Designing a minibinder against an ArpU family transcriptional regulator

The target is an ArpU family transcriptional regulator from Bacillales, possibly a single domain of it.

Target sequence: MKQSKLIEEVTQIATLKAIEVFNDQKEQAIQKEQSKRLHNTKLLLKHYQEFKLYVEKIDEDVKVSIPRVLVSEGKNLIDLITFGEDIISSIKETSKRTIAMVQYIDKALDTLDYMYKQENNVRYFNILKKRYVDGQTISYLAEYYHMNDRSIYKALESATERLSILLFGVYGIKVE

Starting binder: NDDDDEELKILISILILIAIQAMSRAKHGGDDAKEAAEDLEDILEKIIDLAENGGDDDEIKKAVRDFAKAFVKVVDALQ

A model of the two together, with the target as the first chain:
């Protein structure tokens, strides 16, 4: 029972607790704002490859400290994508914001993958990733998974909604 | 062994995600939440260090336990 098993056990407990808290907060969140968060999630996914290309051109020294960039920038990043008007331009304003955004999306995708794996529904994660990260068409996904187009759209809708909860689920509920 | 590395990377990604989210919420919380979030940030940085540079089982076990405690403390302070 080495480090990976111990980490898995404790992380599973913390992750399940976090998911429970986020799901409870979503139930209390203003439903009207959910549409904006879903829109911004799709917008971020649409630009995700562009952000990654930008990050690839960044200095090697900055790449080495990438996880710490997310820690330092992450708190403000969530406010930016939640409340900002032109979030893509705002993300691109600095190298650190772009790096943090890629890292944040990566972490959210990893979490979504884990959640779907626990539910034996990893296909839904793969559909989302193939669509938005790999750029595959609806027709390709329908053929690959032996699903009709409507079913692919519904899977994408479901997975994207869960991703929006992961990306925005910690917004300051009482921002008053 | 590749499976173990991938599993560990995913688990670390989850810890980072939930910590950033908790710290973001704590930014808009009270003093207790903000204080708990500072502790969580310290533990998260320790976990990133261990992931990058390695650590023995006792170091990793302690860091993960400390993370779980700090995370729950932040969540409880946000109630």
């Amino acid at each position: 029972m080495k480090q990976s098993k111990l980490i898995e056990e404790v992380t599973q407990i913390a992750t399940l607790k976090a998911i429970e808290v986020f799901n409870d907060q979503k139930e209390q969140a203003i439903q009207k704002e959910q549409s904006k968060r879903l829109h911004n999630t799709k917008l971020l996914l649409k630009h995700y490859q562009e952000f990654k290309l930008y990050v690839e051109k960044i200095d090697e020294d900055v790449k080495v400290s990438i996880p710490r960039v997310l820690v330092s920038e992450g708190k403000n990043l969530i406010d930016l994508i939640t409340f900002g008007e032109d979030i893509i331009s705002s993300i691109k304003e600095t190298s650190k914001r772009t790096i943090a955004m890629v890292q944040y999306i990566d972490k959210a995708l990893d979490t979504l993958d884990y959640m779907y794996k626990q539910e034996n529904n990893v296909r839904y994660f793969n559909i989302l990733k193939k669509r938005y990260v790999d750029g595959q068409t609806i027709s390709y996904l329908a053929e690959y998974y032996h699903m009709n187009d409507r079913s692919i759209y519904k899977a994408l809708e479901s997975a994207t909604e869960r991703l929006s909860i992961l990306l925005f689920g910690v917004y300051g509920i009482k921002v008053e | 062994n590749d499976d173990d590395d991938e599993e560990l990377k995913i688990l670390i990604s989850i810890l980072i995600l939930i910590a950033i989210q908790a710290m973001s919420r704590a930014k808009h919380g009270g003093d207790d939440a903000k204080e708990a979030a500072e502790d969580l940030e310290d533990i998260l940085e320790k976990i990133i260090d261990l992931a990058e540079n390695g650590g023995d089982d006792d170091e990793i076990k302690k860091a993960v336990r400390d993370f779980a405690k700090a995370f729950v403390k932040v969540v409880d302070a946000l109630q």

All structures and binding changes described here are computed predictions, unconfirmed by measurement.

Q: What do p.Asp4Glu and p.Ser13Asp do in the binder's first helix?

A: Together they are predicted to improve binding. The longer Glu4 hydrogen-bonds to target Ser4, which Asp4 only grazed. Asp13 trades serine's hydrogen bond to target Asp110 for a salt bridge with Lys107, although Asp110 is now a nearby like charge. The binder also shifts, so neither mutation can be credited alone. This candidate becomes the reference.

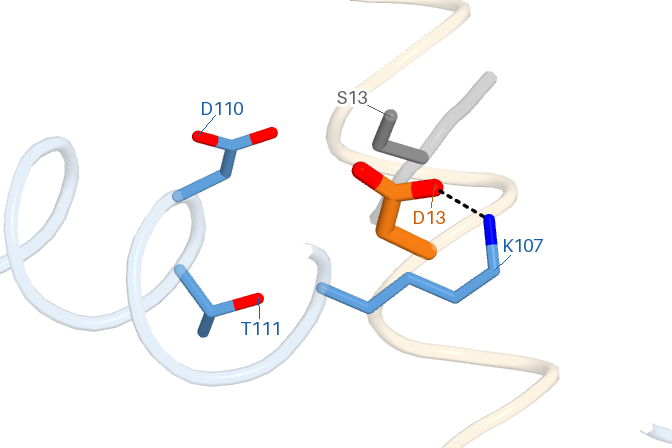
Binder p.Ser13Asp, with the old side chain in gray, the new in orange, and target Lys107, Asp110 and Thr111 in blue. Each close-up shows one of several predicted models, with close polar atoms joined by dashes; the description keeps to bonds found in a majority of the models.

Q: How does the binder fare with p.Ile20Tyr in helix 1 and p.Gly55Leu in a loop?

A: It scores below the reference, and both are dropped. Ile20 rests against target Leu70, Gly74, Ile78 and Tyr104. Tyrosine keeps only Gly74 of these, turning to Lys75 and hydrogen-bonding to the Val71 backbone. Its ring may fit this hydrophobic patch poorly. Binder position 55 has no lasting target contact in either form.

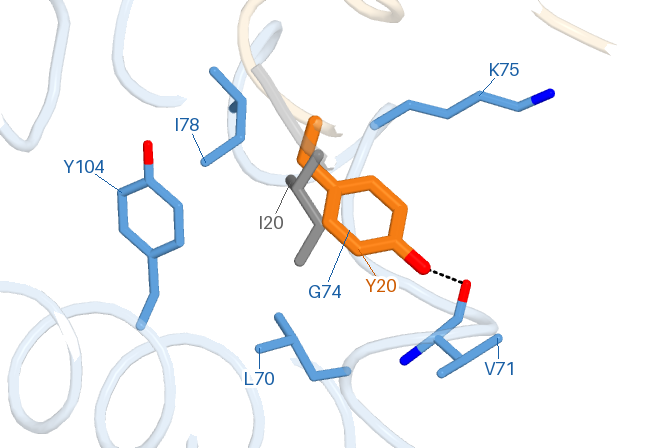
Binder p.Ile20Tyr beside target Leu70, Val71, Gly74 and Tyr104.

Q: What about p.Ile20Glu, with p.Ile60Phe in helix 3?

A: The pair is predicted to weaken binding and is discarded. Glu20 hydrogen-bonds to the target's Lys75 backbone but leaves Leu70, Ile78 and Tyr104. Phe60 reaches target Met1 and Val10, where isoleucine had no stable contact. The lost packing at position 20 plausibly outweighs that gain.

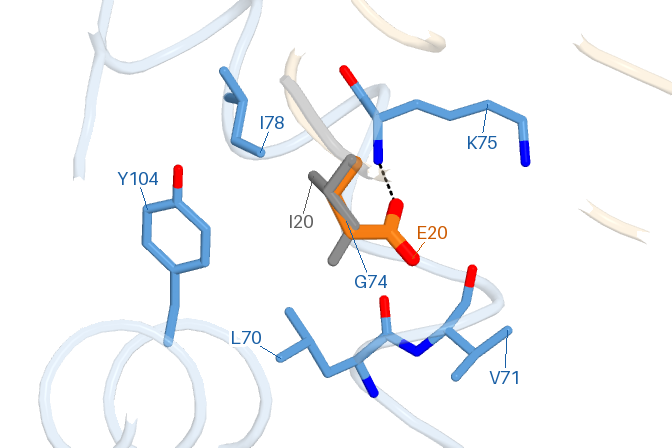
Binder p.Ile20Glu beside target Leu70, Gly74, Lys75 and Tyr104.

Q: What follows from p.Leu17Ser in helix 1 and p.Asp49Glu in helix 2?

A: This candidate ranks far lower, so the reference stands. Leu17 nestles against target Tyr104, Lys107 and Ala108, whereas the small, polar serine merely brushes Lys107. Glu49 also loses aspartate's salt bridge to target Arg68. Either loss could contribute.

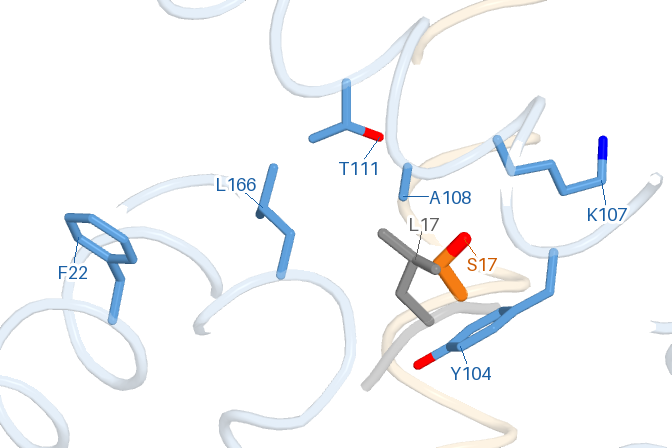
Binder p.Leu17Ser near target Tyr104, Lys107 and Ala108.

Q: How do p.Lys9Tyr and p.Leu17Trp, both in helix 1, compare?

A: They are predicted to impair binding greatly and are not kept. Tyr9 forfeits lysine's salt bridge with target Asp110. Trp17 reaches target Phe22 and Leu166 but loses Ala108, while binder Ile10 comes away from Asp110 and Tyr114. Position 17 may need a medium-sized side chain, though neither replacement is tested alone.

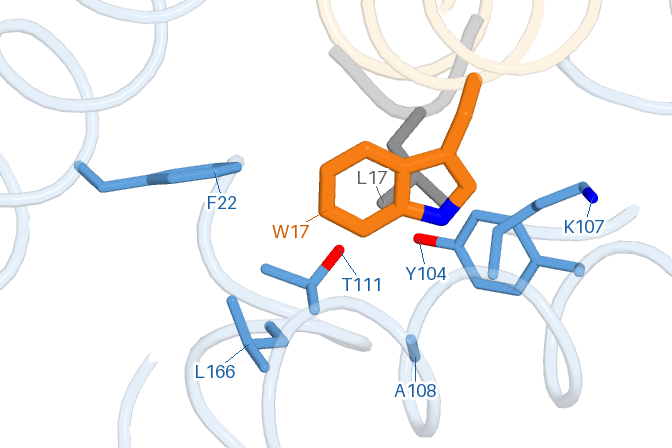
Binder p.Leu17Trp among target Phe22, Tyr104, Ala108 and Leu166.

Q: What happens with p.Glu45Asp and p.Asp49Glu in helix 2?

A: Predicted binding is about the same, and the reference stays. Glu49 lets the salt bridge to target Arg68 lapse, while Asp45 forms one where Glu45 hardly made contact. One acid appears to substitute for the other.

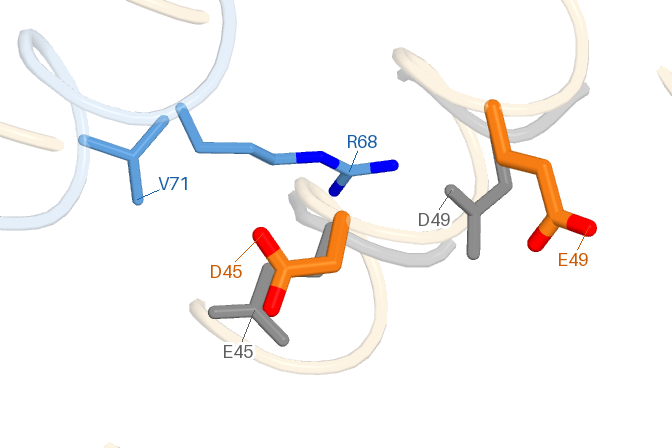
Binder p.Glu45Asp and p.Asp49Glu near target Arg68 and Val71.

Q: What does p.Ile20Leu do alone?

A: It is predicted to strengthen binding and enters the reference. Leucine retains target Leu70, Gly74 and Tyr104 but releases Ile78, and binder Gln21 loses a hydrogen bond to the Gly169 backbone. These contacts do not explain the gain. Leucine's different branching, or its greater preference for helices, may help.

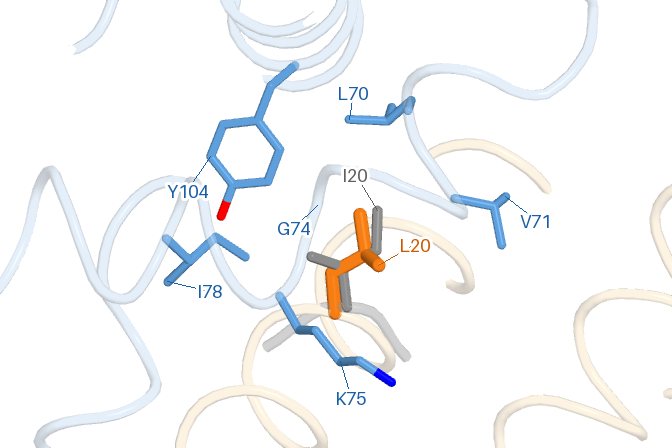
Binder p.Ile20Leu beside target Leu70, Gly74, Ile78 and Tyr104.

Q: How do p.Glu4Asp and p.Gln21Arg in helix 1 affect the design?

A: It scores below the reference, and neither is retained. Gln21 hydrogen-bonds to target Tyr104 and the Leu166 backbone and lies against Val170. Arginine keeps the backbone bond but exchanges the others for packing with Ile78 and Phe168. Binder position 4 moves from the like-charged target Glu8 to Gln3.

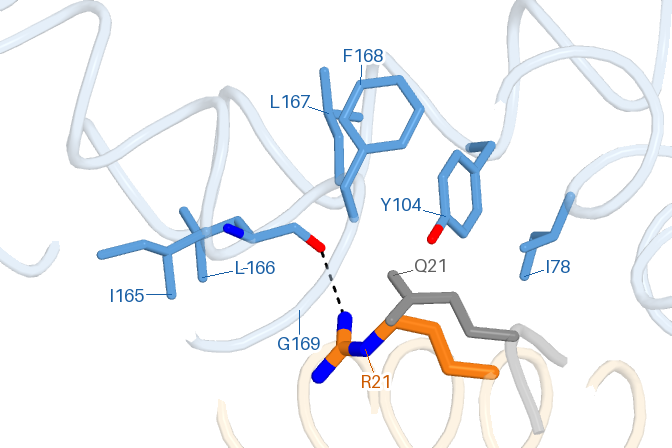
Binder p.Gln21Arg among target Ile78, Tyr104, Leu166 and Phe168.

Q: And p.Glu4Asp with p.Lys61Leu in helix 3?

A: A lower rank results, leaving the reference unchanged. Asp4 stays near the negative charge of target Glu8 but loses glutamate's packing against it. Leu61 gives up lysine's contact with target Val10 and only skims Ile7. Both losses may matter.

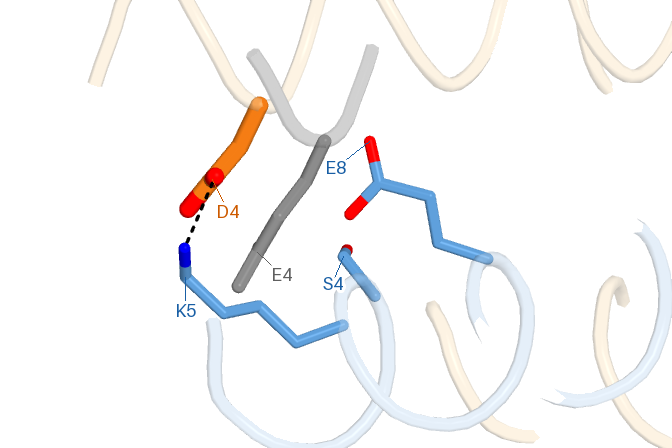
Binder p.Glu4Asp near target Ser4, Lys5 and Glu8.

Q: What comes of combining p.Glu7Leu in helix 1 with p.Gln21Arg?

A: The combination is predicted to diminish binding sharply and is set aside. Leu7 adds target Ile7 to the Tyr114 contact that glutamate makes. Arg21 again loses target Tyr104 and Val170, settling against Phe168 and Gly169, and the binder's position shifts.

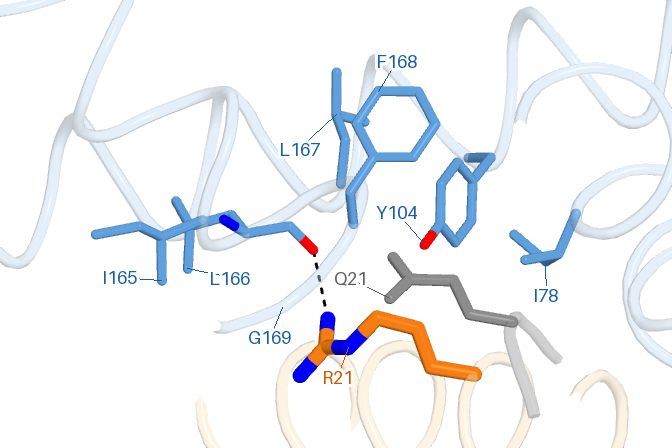
Binder p.Gln21Arg beside target Tyr104, Phe168 and Gly169.

Q: What does p.Gln21Arg do by itself?

A: It ranks far lower and is rejected. Arginine bonds to the target's Phe168 backbone instead of Tyr104 and Leu166, and approaches the positive Arg37. This isolates position 21, where a compact, neutral amide seems to fit better than a long, charged side chain.

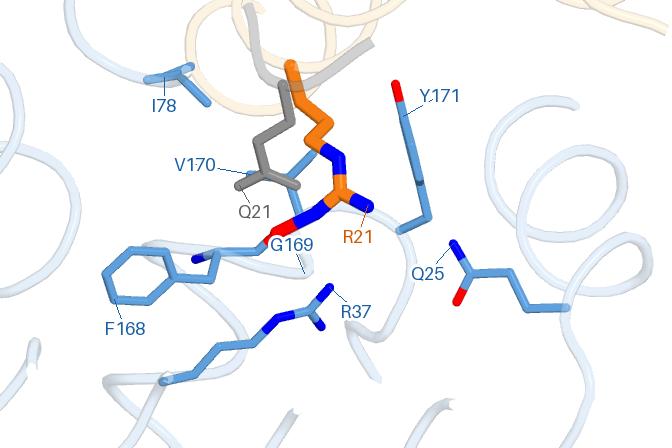
Binder p.Gln21Arg near target Arg37, Phe168, Val170 and Tyr171.

Q: How does p.Glu7Leu fare alongside p.Ile16Thr, also in helix 1?

A: This pair is predicted to boost binding and joins the reference. Position 7 moves from target Tyr114 to Glu8, and removing a negative charge near that acid may help. Thr16 keeps isoleucine's contact with target Lys107 and adds Leu70. Their separate contributions are unknown.

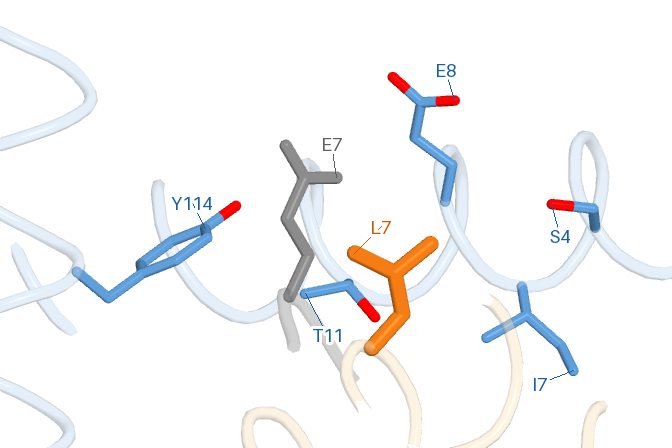
Binder p.Glu7Leu near target Ile7, Glu8 and Tyr114.

Q: What is the effect of p.Gln21Arg on this updated reference?

A: It is predicted to weaken binding greatly, so glutamine stays. Arginine meets target Phe22 and Gly169 and keeps the Leu166 backbone bond, but loses the hydrogen bonds to Tyr104 and the Val170 backbone. Binder Arg25 also loses its bond to the target's Tyr171 backbone.

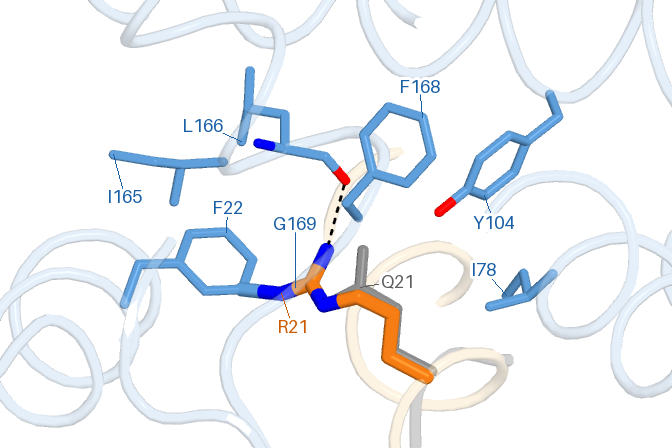
Binder p.Gln21Arg among target Phe22, Tyr104, Leu166 and Gly169.

Q: What if p.Gln21Arg comes with p.Lys61Leu?

A: The candidate scores below the reference and is dropped. Leu61 packs against target Ile7 and Val10, while Lys61 has no persistent contact in this reference. Arg21 replaces glutamine's hydrogen bonds with ones to target Gln25 and the Ile165 backbone. The new contacts apparently do not compensate.

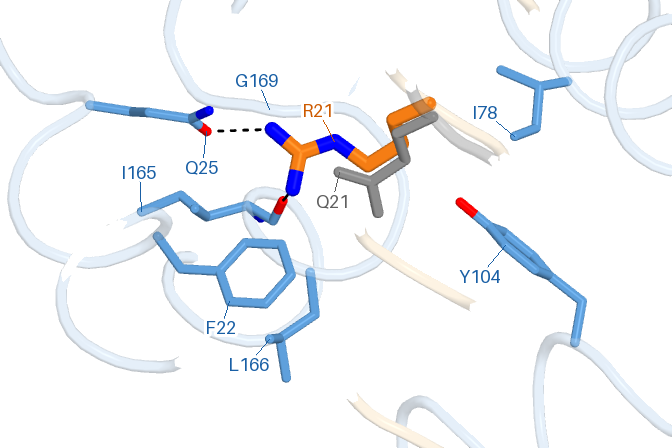
Binder p.Gln21Arg near target Phe22, Gln25, Tyr104 and Ile165.

Q: And p.Gln21Arg with p.Phe71Arg in helix 3?

A: These rank lower and are not adopted. Arg21 trades glutamine's hydrogen bonds for one to the target's Ile165 backbone. Arg71 keeps target Val21 but loses Tyr171, against which phenylalanine packs. Every Arg21 candidate lacks the Tyr104 hydrogen bond, suggesting that it matters.

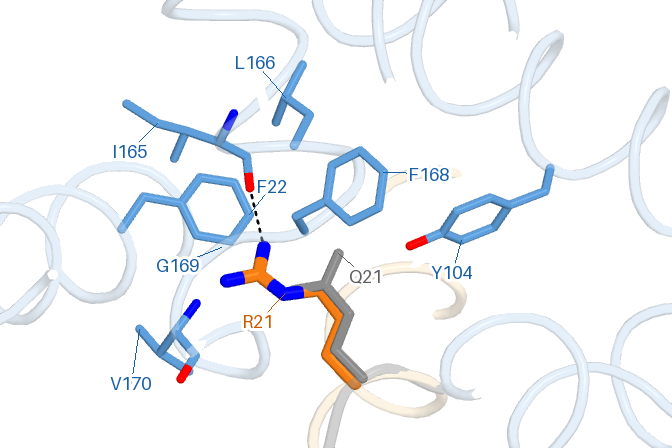
Binder p.Gln21Arg beside target Tyr104, Ile165, Phe168 and Val170.

The best design carries p.Asp4Glu, p.Glu7Leu, p.Ser13Asp, p.Ile16Thr and p.Ile20Leu. It ranks far higher than the starting binder, and its interface is predicted with confidence.

Final binder: NDDEDELLKILIDILTLIALQAMSRAKHGGDDAKEAAEDLEDILEKIIDLAENGGDDDEIKKAVRDFAKAFVKVVDALQ

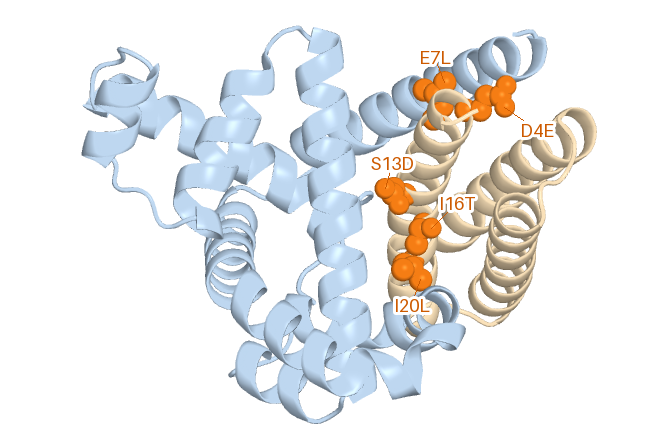
The final complex, with the target pale blue, the binder pale orange and side chains that differ from the start as orange spheres.

The predictions favor an interface carried mainly by binder helix 1. At its center are medium-sized aliphatic side chains: Leu17 against target Tyr104, Lys107 and Ala108, and Leu20 against Leu70, Gly74 and Tyr104. Beside them, neutral Gln21 hydrogen-bonds to target Tyr104 and the backbone of Leu166 and Val170.

Around this center, the favored design pairs opposite charges. Binder Lys9 meets target Asp110, binder Asp13 meets Lys107, and acids on helix 2 meet Arg68 and Lys75. Binder Glu4, Leu7 and Thr16 are also favored, though only as parts of paired mutations.

The clearest thing to avoid is arginine at binder position 21. On evidence from paired mutations, the predictions also disfavor serine or tryptophan at 17, tyrosine or glutamate at 20, and giving up the binder's Lys9 salt bridge or Phe71 packing.